Nanobody variants against a plasmid replication-relaxation protein from Micrococcales

Target sequence, possibly a single domain of the protein: MMVQLTSRDEAMLEWLGVVRMADVDAIRWALAGLAGETSGSPVSRRKAQQWVARLAGVGLVDRARPNFQDGQVVWATHQAIGRGAPNLYRQTARHEVAVAAASARYLARGYEWFRDRRPGSTQEHQVDGVAIKGDRIELVEVELTPKTLHRYKAIHTNHATRMTTTGVTRVVYLCTPDAARVVAREADRFIFRTERPRLLTLPVLDVRGKWVGDDAPLWDDTAPSASEGGSSGMTVPTPLFEEAGR

Starting nanobody, numbered sequentially rather than by an antibody scheme: DVQLVESGGGLVQAGGSLRLSCAASGFTFSARRMYWGRQAPGKGREWVSGISQNGGDTAYASSVKGRFTISRDNAKNTLYLQMNNLKPEDTALYYCVKPLGYAEVTSGGIEGYYYWGQGTQVTVSS

Co-folded model of the target and the binder:
């Protein structure tokens, strides 16, 4: 096998290994971000489709049109990354495609994107991705439908703990409008006022997981984040306690 | 097997300059953003600077901006940090840093997302 890859081709294949599968819109953003220029603009749809066709022609990516998606979903093949194809029929496939869309936009803004660590206990929550740029460490969640309410206590407790003890600068929820409302309401209950502004909820997704909203608040450098002095971790949040006695 | 070997540290008076180098091997260097990190005595590891794959985008921690310059030579698989106007608070072990690929992440702290070299000591006397 004598396939020659550019450095961007290798980075793209590795990224597909991280996010597992991506739609063509996400590929547009990832190609821009992994080119090393982080202007915040995606490549054209034509350039993304040409990239997919070229890599598919040499067996390094594959694609399908799953029922949950109007367009193609793309993944790196076993030949490219040593992993089997993602299961397009799982209930979570739509959510995974939405996570890849979020990841690609972060890449286009100069962030690295990682999978979160596996939970070590039932008190730990694994987020959908970790985005890092400089000293900014962001926990990223994609929420297409609200979780059952009893789950939010443990989840937001974990977010608050990570914001105070692990150097996490903020938590970002990329949501449908209904999920954004529920997430924010439950965060008001379980996260101290000192950390609460560092949990951002943005209603940027529709129920199908497509990106439809304005992400400008995500990239505003004047928005709240971990301060340059950083949280020292002096206070452990009290997730069951509401300030006004509510 | 990934190797990152830092060099160029030493003892320098405040206001002085040093140039750190990092020789990289075991991966496609030009495919990766690369970073410098540091660890001051008694402190945790912190990010210092980063550079994109082709060198076209650079970023710096606020404490070093305007004094430090990151660069890379992809033909030599080498990362550099030019440090000017050094201050005693810059005293630290300086690390060349590569992001992990799709390998499993084992911790939630910054060091768990990156491969760190052995480090080179920079000591700035007042």

All structures and outcomes here are computed predictions, not measurements.

1. Would you keep Y102S+A103S or drop it? In the binder's CDR3, Tyr102 lies against target Glu14, Gly17, Val18, Ile81 and Arg83, hydrogen-bonding to the Ile81 backbone; Ala103 has no steady partner. Prediction: drop it; binding suffers. The binder shifts, Ser102 retains only Val18, and Ser103 stays unengaged. Losing the ring's broad contact may be the cost in this setting.

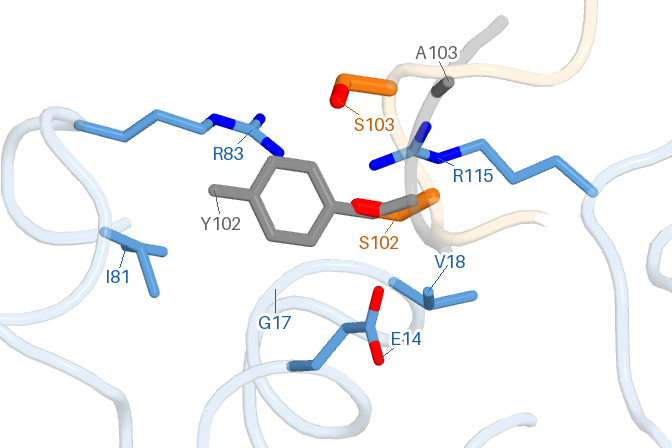
Y102S+A103S near target Glu14, Val18 and Ile81, with old side chains gray, new ones orange and target residues blue. Throughout, dashed lines are the polar contacts of just the one model drawn; the description keeps to bonds found in a majority of the models.

2. Is binding lower or higher after S30L+N54Y+Y102E? Besides Tyr102, this replaces CDR1 Ser30, hydrogen-bonded to target Ser7, and CDR2 Asn54, which grazes target Ala35 and Gly36. Prediction: much lower. No reliable binding arrangement emerges. The new glutamate might be repelled by target Glu14, but its effect cannot be separated from the others.

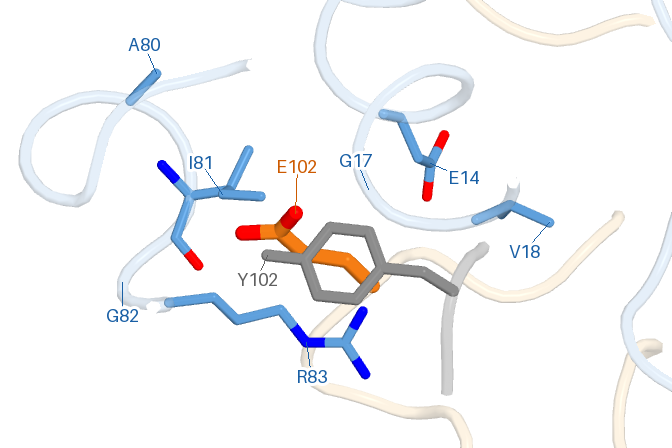
Y102E laid onto the earlier pose, near target Glu14, Val18 and Arg83.

3. Should S30G+R32K+Y102S bind worse than the current lead? Ser30 and Tyr102 have the partners just described, and CDR1 Arg32 forms a salt bridge with target Glu14. Prediction: no, better, so it becomes the lead. Lys32 preserves the bridge, Gly30 skims Ser7, and Ser102 touches Val18. As the binder shifts, its Gln53 meets target Leu34 and its Arg33 loses a backbone bond to target Gly33. Y102S also appears in variant 1, so its effect probably depends on the accompanying replacements.

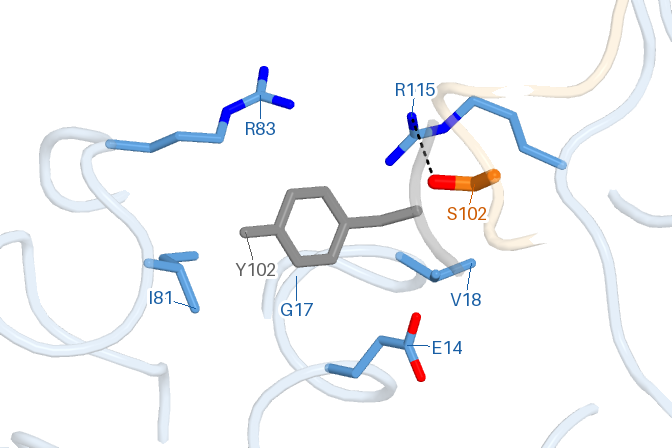
Y102S near target Glu14, Val18, Ile81 and Arg115.

4. How should G101P+E111D rank against the current lead? In CDR3, Gly101 brushes target Glu14, and Glu111 makes no lasting contact. Prediction: above it, and both replacements carry forward. Neither gains a partner, but the binder moves: its Ser102 hydrogen-bonds to the target's Arg115 backbone, while its Tyr113 loses a bond to target Asp116. Proline may stiffen the loop in a useful shape.

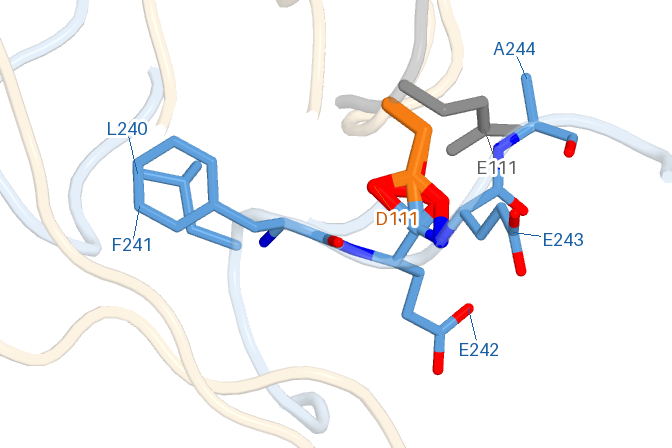
E111D near target residues Leu240 to Ala244.

5. Is A31H+S107D one to keep or drop? CDR1 Ala31 rests against target Ser7, and CDR3 Ser107 just reaches target Arg117. Prediction: drop it; binding suffers badly. His31 adds contact with target Glu10 and Ala11, including a hydrogen bond to Glu10, while Asp107 remains marginal. Binder Thr28 loses target Ser7, and binder Asn54 loses target Gly36. The larger residue at 31 may disturb its neighbors.

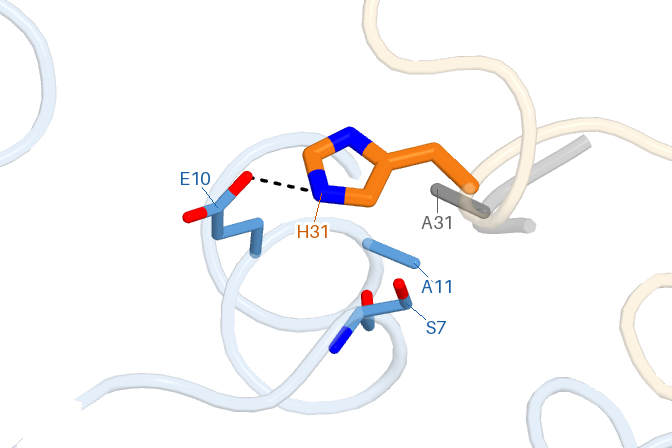
A31H beside target Ser7, Glu10 and Ala11.

6. Does T28K+P99R+I110F lower or raise binding? CDR1 Thr28 touches target Ser7 and hydrogen-bonds to Glu10. In CDR3, Pro99 sits against target Glu112 and Phe114, and Ile110 against Ile137. Prediction: it lowers binding sharply. Lys28 and Arg99 form salt bridges with Glu10 and Glu112, respectively, and Phe110 keeps Ile137. However, the binder shifts, and its Ser52 and Gln53 leave target Gly36 and Leu34. The added bulk may cost more than the charge pairs return.

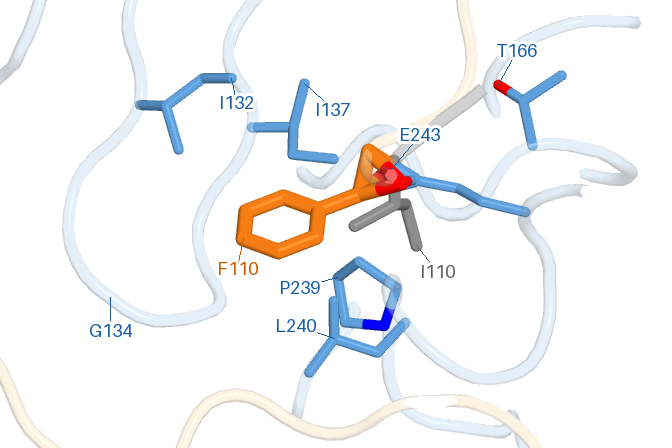
I110F near target Ile132, Gly134 and Ile137.

7. Should we expect weaker binding from N54G+I110L+D111E? Binder Asn54 now hydrogen-bonds to the target's Ala35 backbone and touches Gly36; Ile110 meets target Ile137, and Asp111 has no regular partner. Prediction: yes, weaker than the current lead. Leu110 keeps Ile137 and Glu111 stays free, but Gly54 loses its hydrogen bond, and binder Ser52 loses its own to the Gly36 backbone. A loosened CDR2 is a plausible cause.

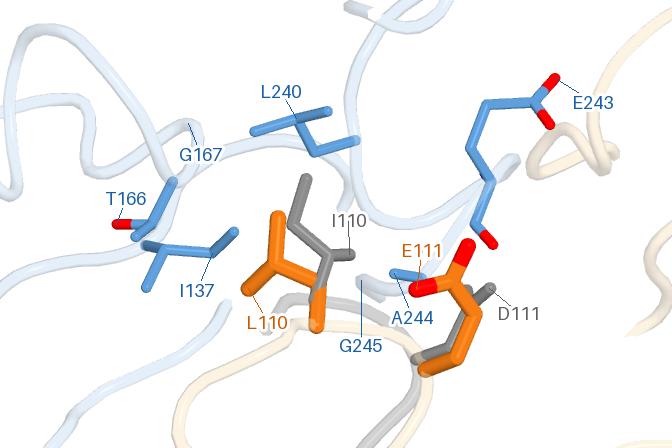
I110L+D111E near target Ile137, Thr166 and Glu243.

8. Where does R33P+Q53M+L100G rank against the current lead? CDR1 Arg33 lies along target Gly110 and Glu112, CDR2 Gln53 touches target Leu34, and CDR3 Leu100 grazes target Phe114. Prediction: far below it. Met53 retains Leu34 and Gly100 remains peripheral, but Pro33 hardly reaches Glu112. The binder shifts, and its Thr28 loses the bond to target Glu10. Proline removes a positive charge beside an acidic residue and may also distort CDR1.

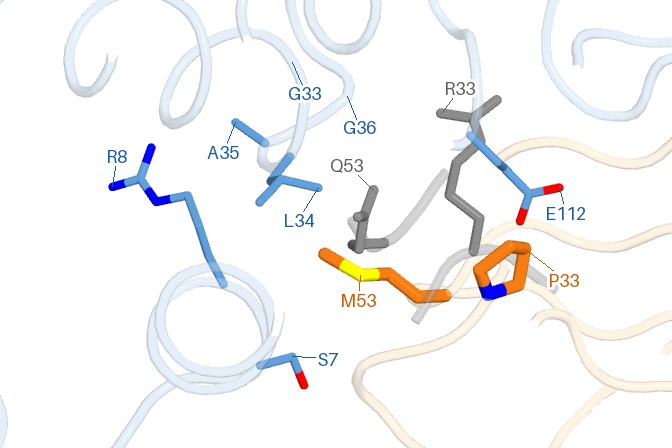
Q53M+R33P near target Leu34, Gly36 and Glu112.

9. Would you keep Q53Y+I110V+Y114F? Binder Gln53, Ile110 and Tyr114 touch target Leu34, Ile137 and Ile132, respectively. Prediction: drop it; binding weakens. Tyr53 spreads over target Leu34 to Gly36 and forms backbone hydrogen bonds. Val110 keeps Ile137, and the binder's new Phe114 touches target Ile132 and Phe114. Yet the binder moves and its Thr28 loses target Ser7 and Glu10, which may outweigh these gains.

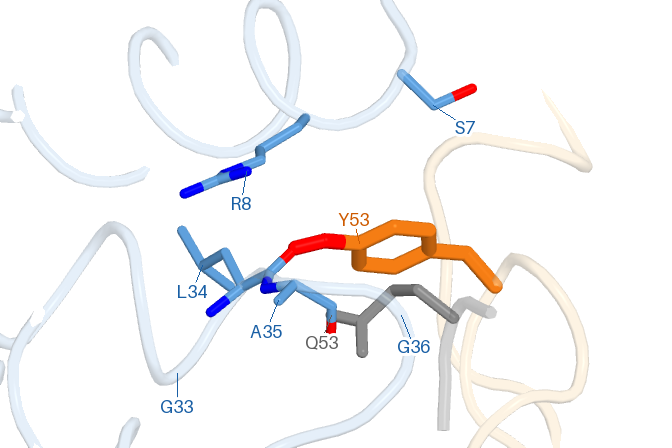
Q53Y beside target Leu34, Ala35 and Gly36.

10. Is binding higher or lower with Y35A+Y114N? CDR1 Tyr35 leans against and hydrogen-bonds to target Glu112, while CDR3 Tyr114 contacts target Ile132. Prediction: far lower. The modelled complex has no dependable geometry. Alanine cannot supply the hydroxyl, and asparagine offers little hydrophobic surface, so either loss could matter.

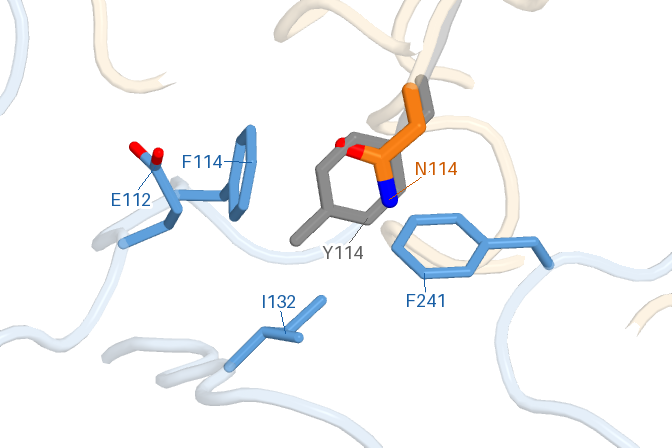
Y114N laid onto the earlier pose, near target Glu112, Phe114 and Ile132.

11. Should A31Y+L100R+P101S bind worse than the current lead? Binder Ala31 touches target Ser7, while Leu100 and Pro101 only skim target Phe114 and Glu14. Prediction: yes, much worse. Tyr31 hydrogen-bonds to target Glu10, and Arg100 and Ser101 remain marginal. The binder shifts, its Thr28 loses close contact with Ser7 and Glu10, and its Tyr35 with target Glu112. As in variant 5, a ring at 31 may crowd CDR1, though losing the proline could contribute.

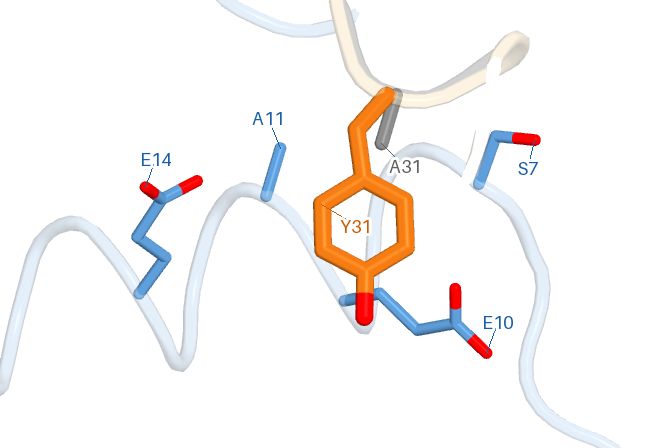
A31Y near target Ser7, Glu10 and Glu14.

12. How should T28A+D111S+Y113V rank? Binder Thr28 engages target Ser7 and Glu10, Asp111 has no steady contact, and CDR3 Tyr113 covers target Phe114, Val130 and Ile132. Prediction: far below the current lead. No convincing placement is found. Valine is probably too short to span that hydrophobic patch, and alanine cannot replace threonine's hydrogen bond.

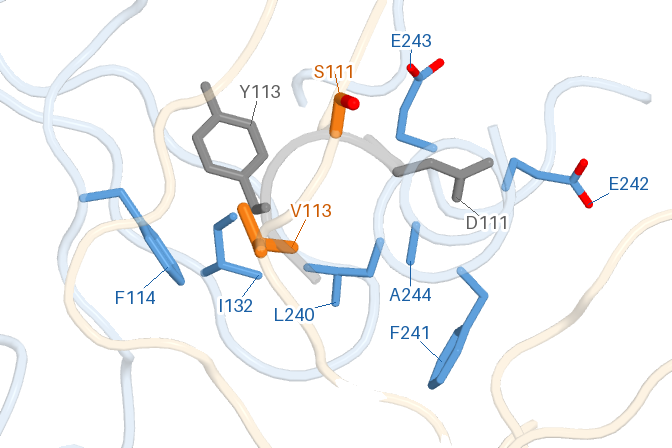
Y113V+D111S near target Phe114, Ile132 and Phe241.

13. Keep or drop P99V+S102T+G108S? In CDR3, Pro99 touches target Glu112 and Phe114; Ser102 meets target Val18 and bonds to the Arg115 backbone; Gly108 brushes target Arg117, Arg162 and Thr166. Prediction: drop it; binding suffers greatly. Val99 keeps its partners and Ser108 stays peripheral. Thr102 still touches Arg115 but loses the hydrogen bond and Val18, and binder Tyr35 loses close contact with Glu112. Branched side chains may fit this loop poorly.

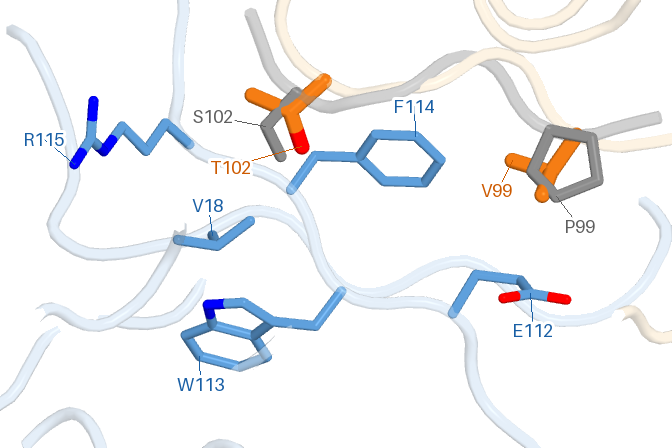
S102T+P99V near target Val18, Glu112, Phe114 and Arg115.

14. Is binding lower or higher after P99A+A103S+S107G? All three lie in CDR3: Pro99 meets target Glu112 and Phe114, Ala103 has no steady partner, and Ser107 grazes target Arg117. Prediction: higher, and this variant becomes the lead. The new residues have essentially the same partners as the old, so contacts do not explain the gain, and no single replacement can claim it.

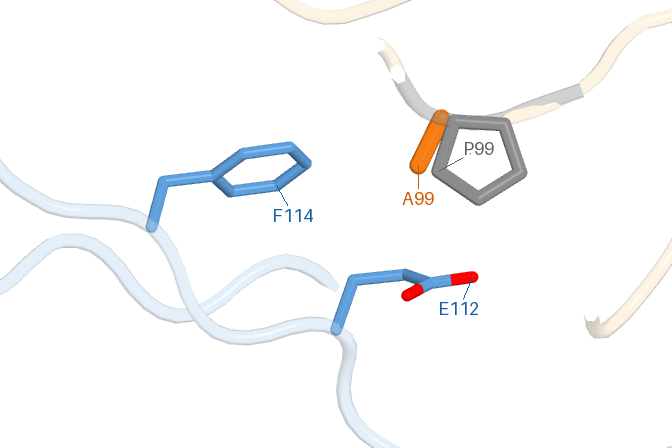
P99A beside target Glu112 and Phe114.

15. Should D57L+S102Y+Y113L bind less well than the current lead? CDR2 Asp57 hydrogen-bonds to target Thr38, Ser102 bonds to the target's Arg115 backbone, and Tyr113 spans target Phe114, Val130 and Ile132. Prediction: yes, far less well. The binder shifts, and the restored Tyr102 regains target Glu14, Gly17 and Val18 but gives up Arg115. Leu57 touches target Glu37 and Thr38 without a hydrogen bond, and Leu113 retains only Phe114. Lost polar bonds and reduced hydrophobic coverage could both contribute.

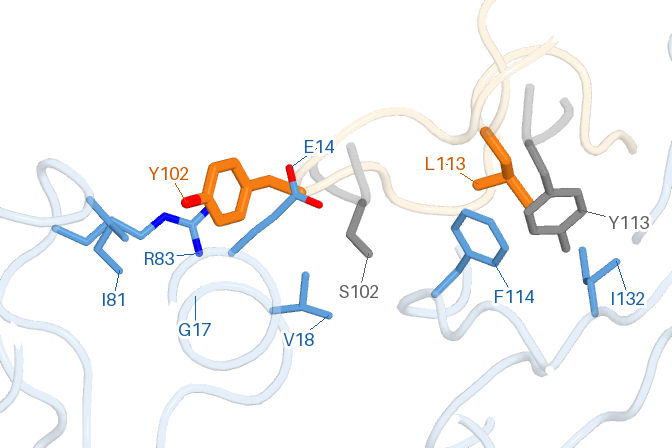
S102Y+Y113L near target Glu14, Val18, Phe114 and Ile132.

16. Where would you rank G107I+G108Q+Y113D? Binder Gly107 and Gly108 lightly touch target Arg117 and Thr166, respectively, and Tyr113 covers the patch around target Phe114. Prediction: far below the current lead. The binder finds no trustworthy position. Aspartate would put a charge against hydrophobic residues, and replacing the glycines may restrict the loop.

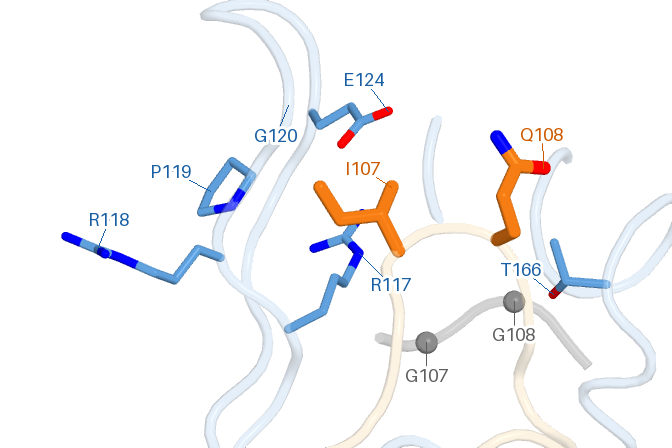
G107I+G108Q laid onto the earlier pose, near target Arg117, Glu124 and Thr166.

The best design is variant 14, which carries S30G+R32K+P99A+G101P+Y102S+A103S+S107G+E111D. It is predicted to bind far better than the starting nanobody, with a confidently modelled interface.

Final sequence: DVQLVESGGGLVQAGGSLRLSCAASGFTFGAKRMYWGRQAPGKGREWVSGISQNGGDTAYASSVKGRFTISRDNAKNTLYLQMNNLKPEDTALYYCVKALPSSEVTGGGIDGYYYWGQGTQVTVSS

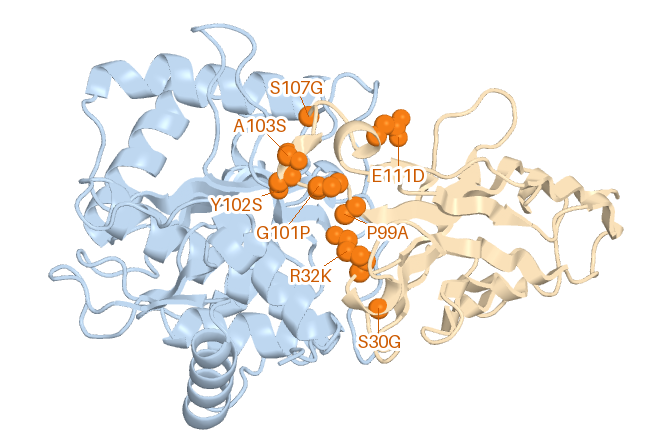
The whole final complex, with the target pale blue, the binder pale orange and side chains that differ from the start as orange spheres.

What does this target want from a binder? Since replacements always come in groups, each preference is an inference. The predictions favor hydrophobic cover for target Phe114, Val130, Ile132 and Ile137, supplied by binder Val105, Ile110, Tyr113 and Tyr114, with framework Trp47 against target Gly134 and Phe241. Every variant that replaces Tyr113 fares much worse.

Around that patch, they favor well-placed hydrogen-bonding groups: binder Thr28 for target Glu10, Tyr35 for Glu112, Asp57 for Thr38, Ser52 and Asn54 for the Gly36 and Ala35 backbones, and Ser102 for the Arg115 backbone. They also favor keeping binder Arg33 and Pro101, with small residues at 30, 31, 99, 107 and 108.

The predictions argue against rings at binder position 31, a smaller or charged residue at 113, and added bulk that wins a local bond while pulling CDR1 or CDR2 away from its partners.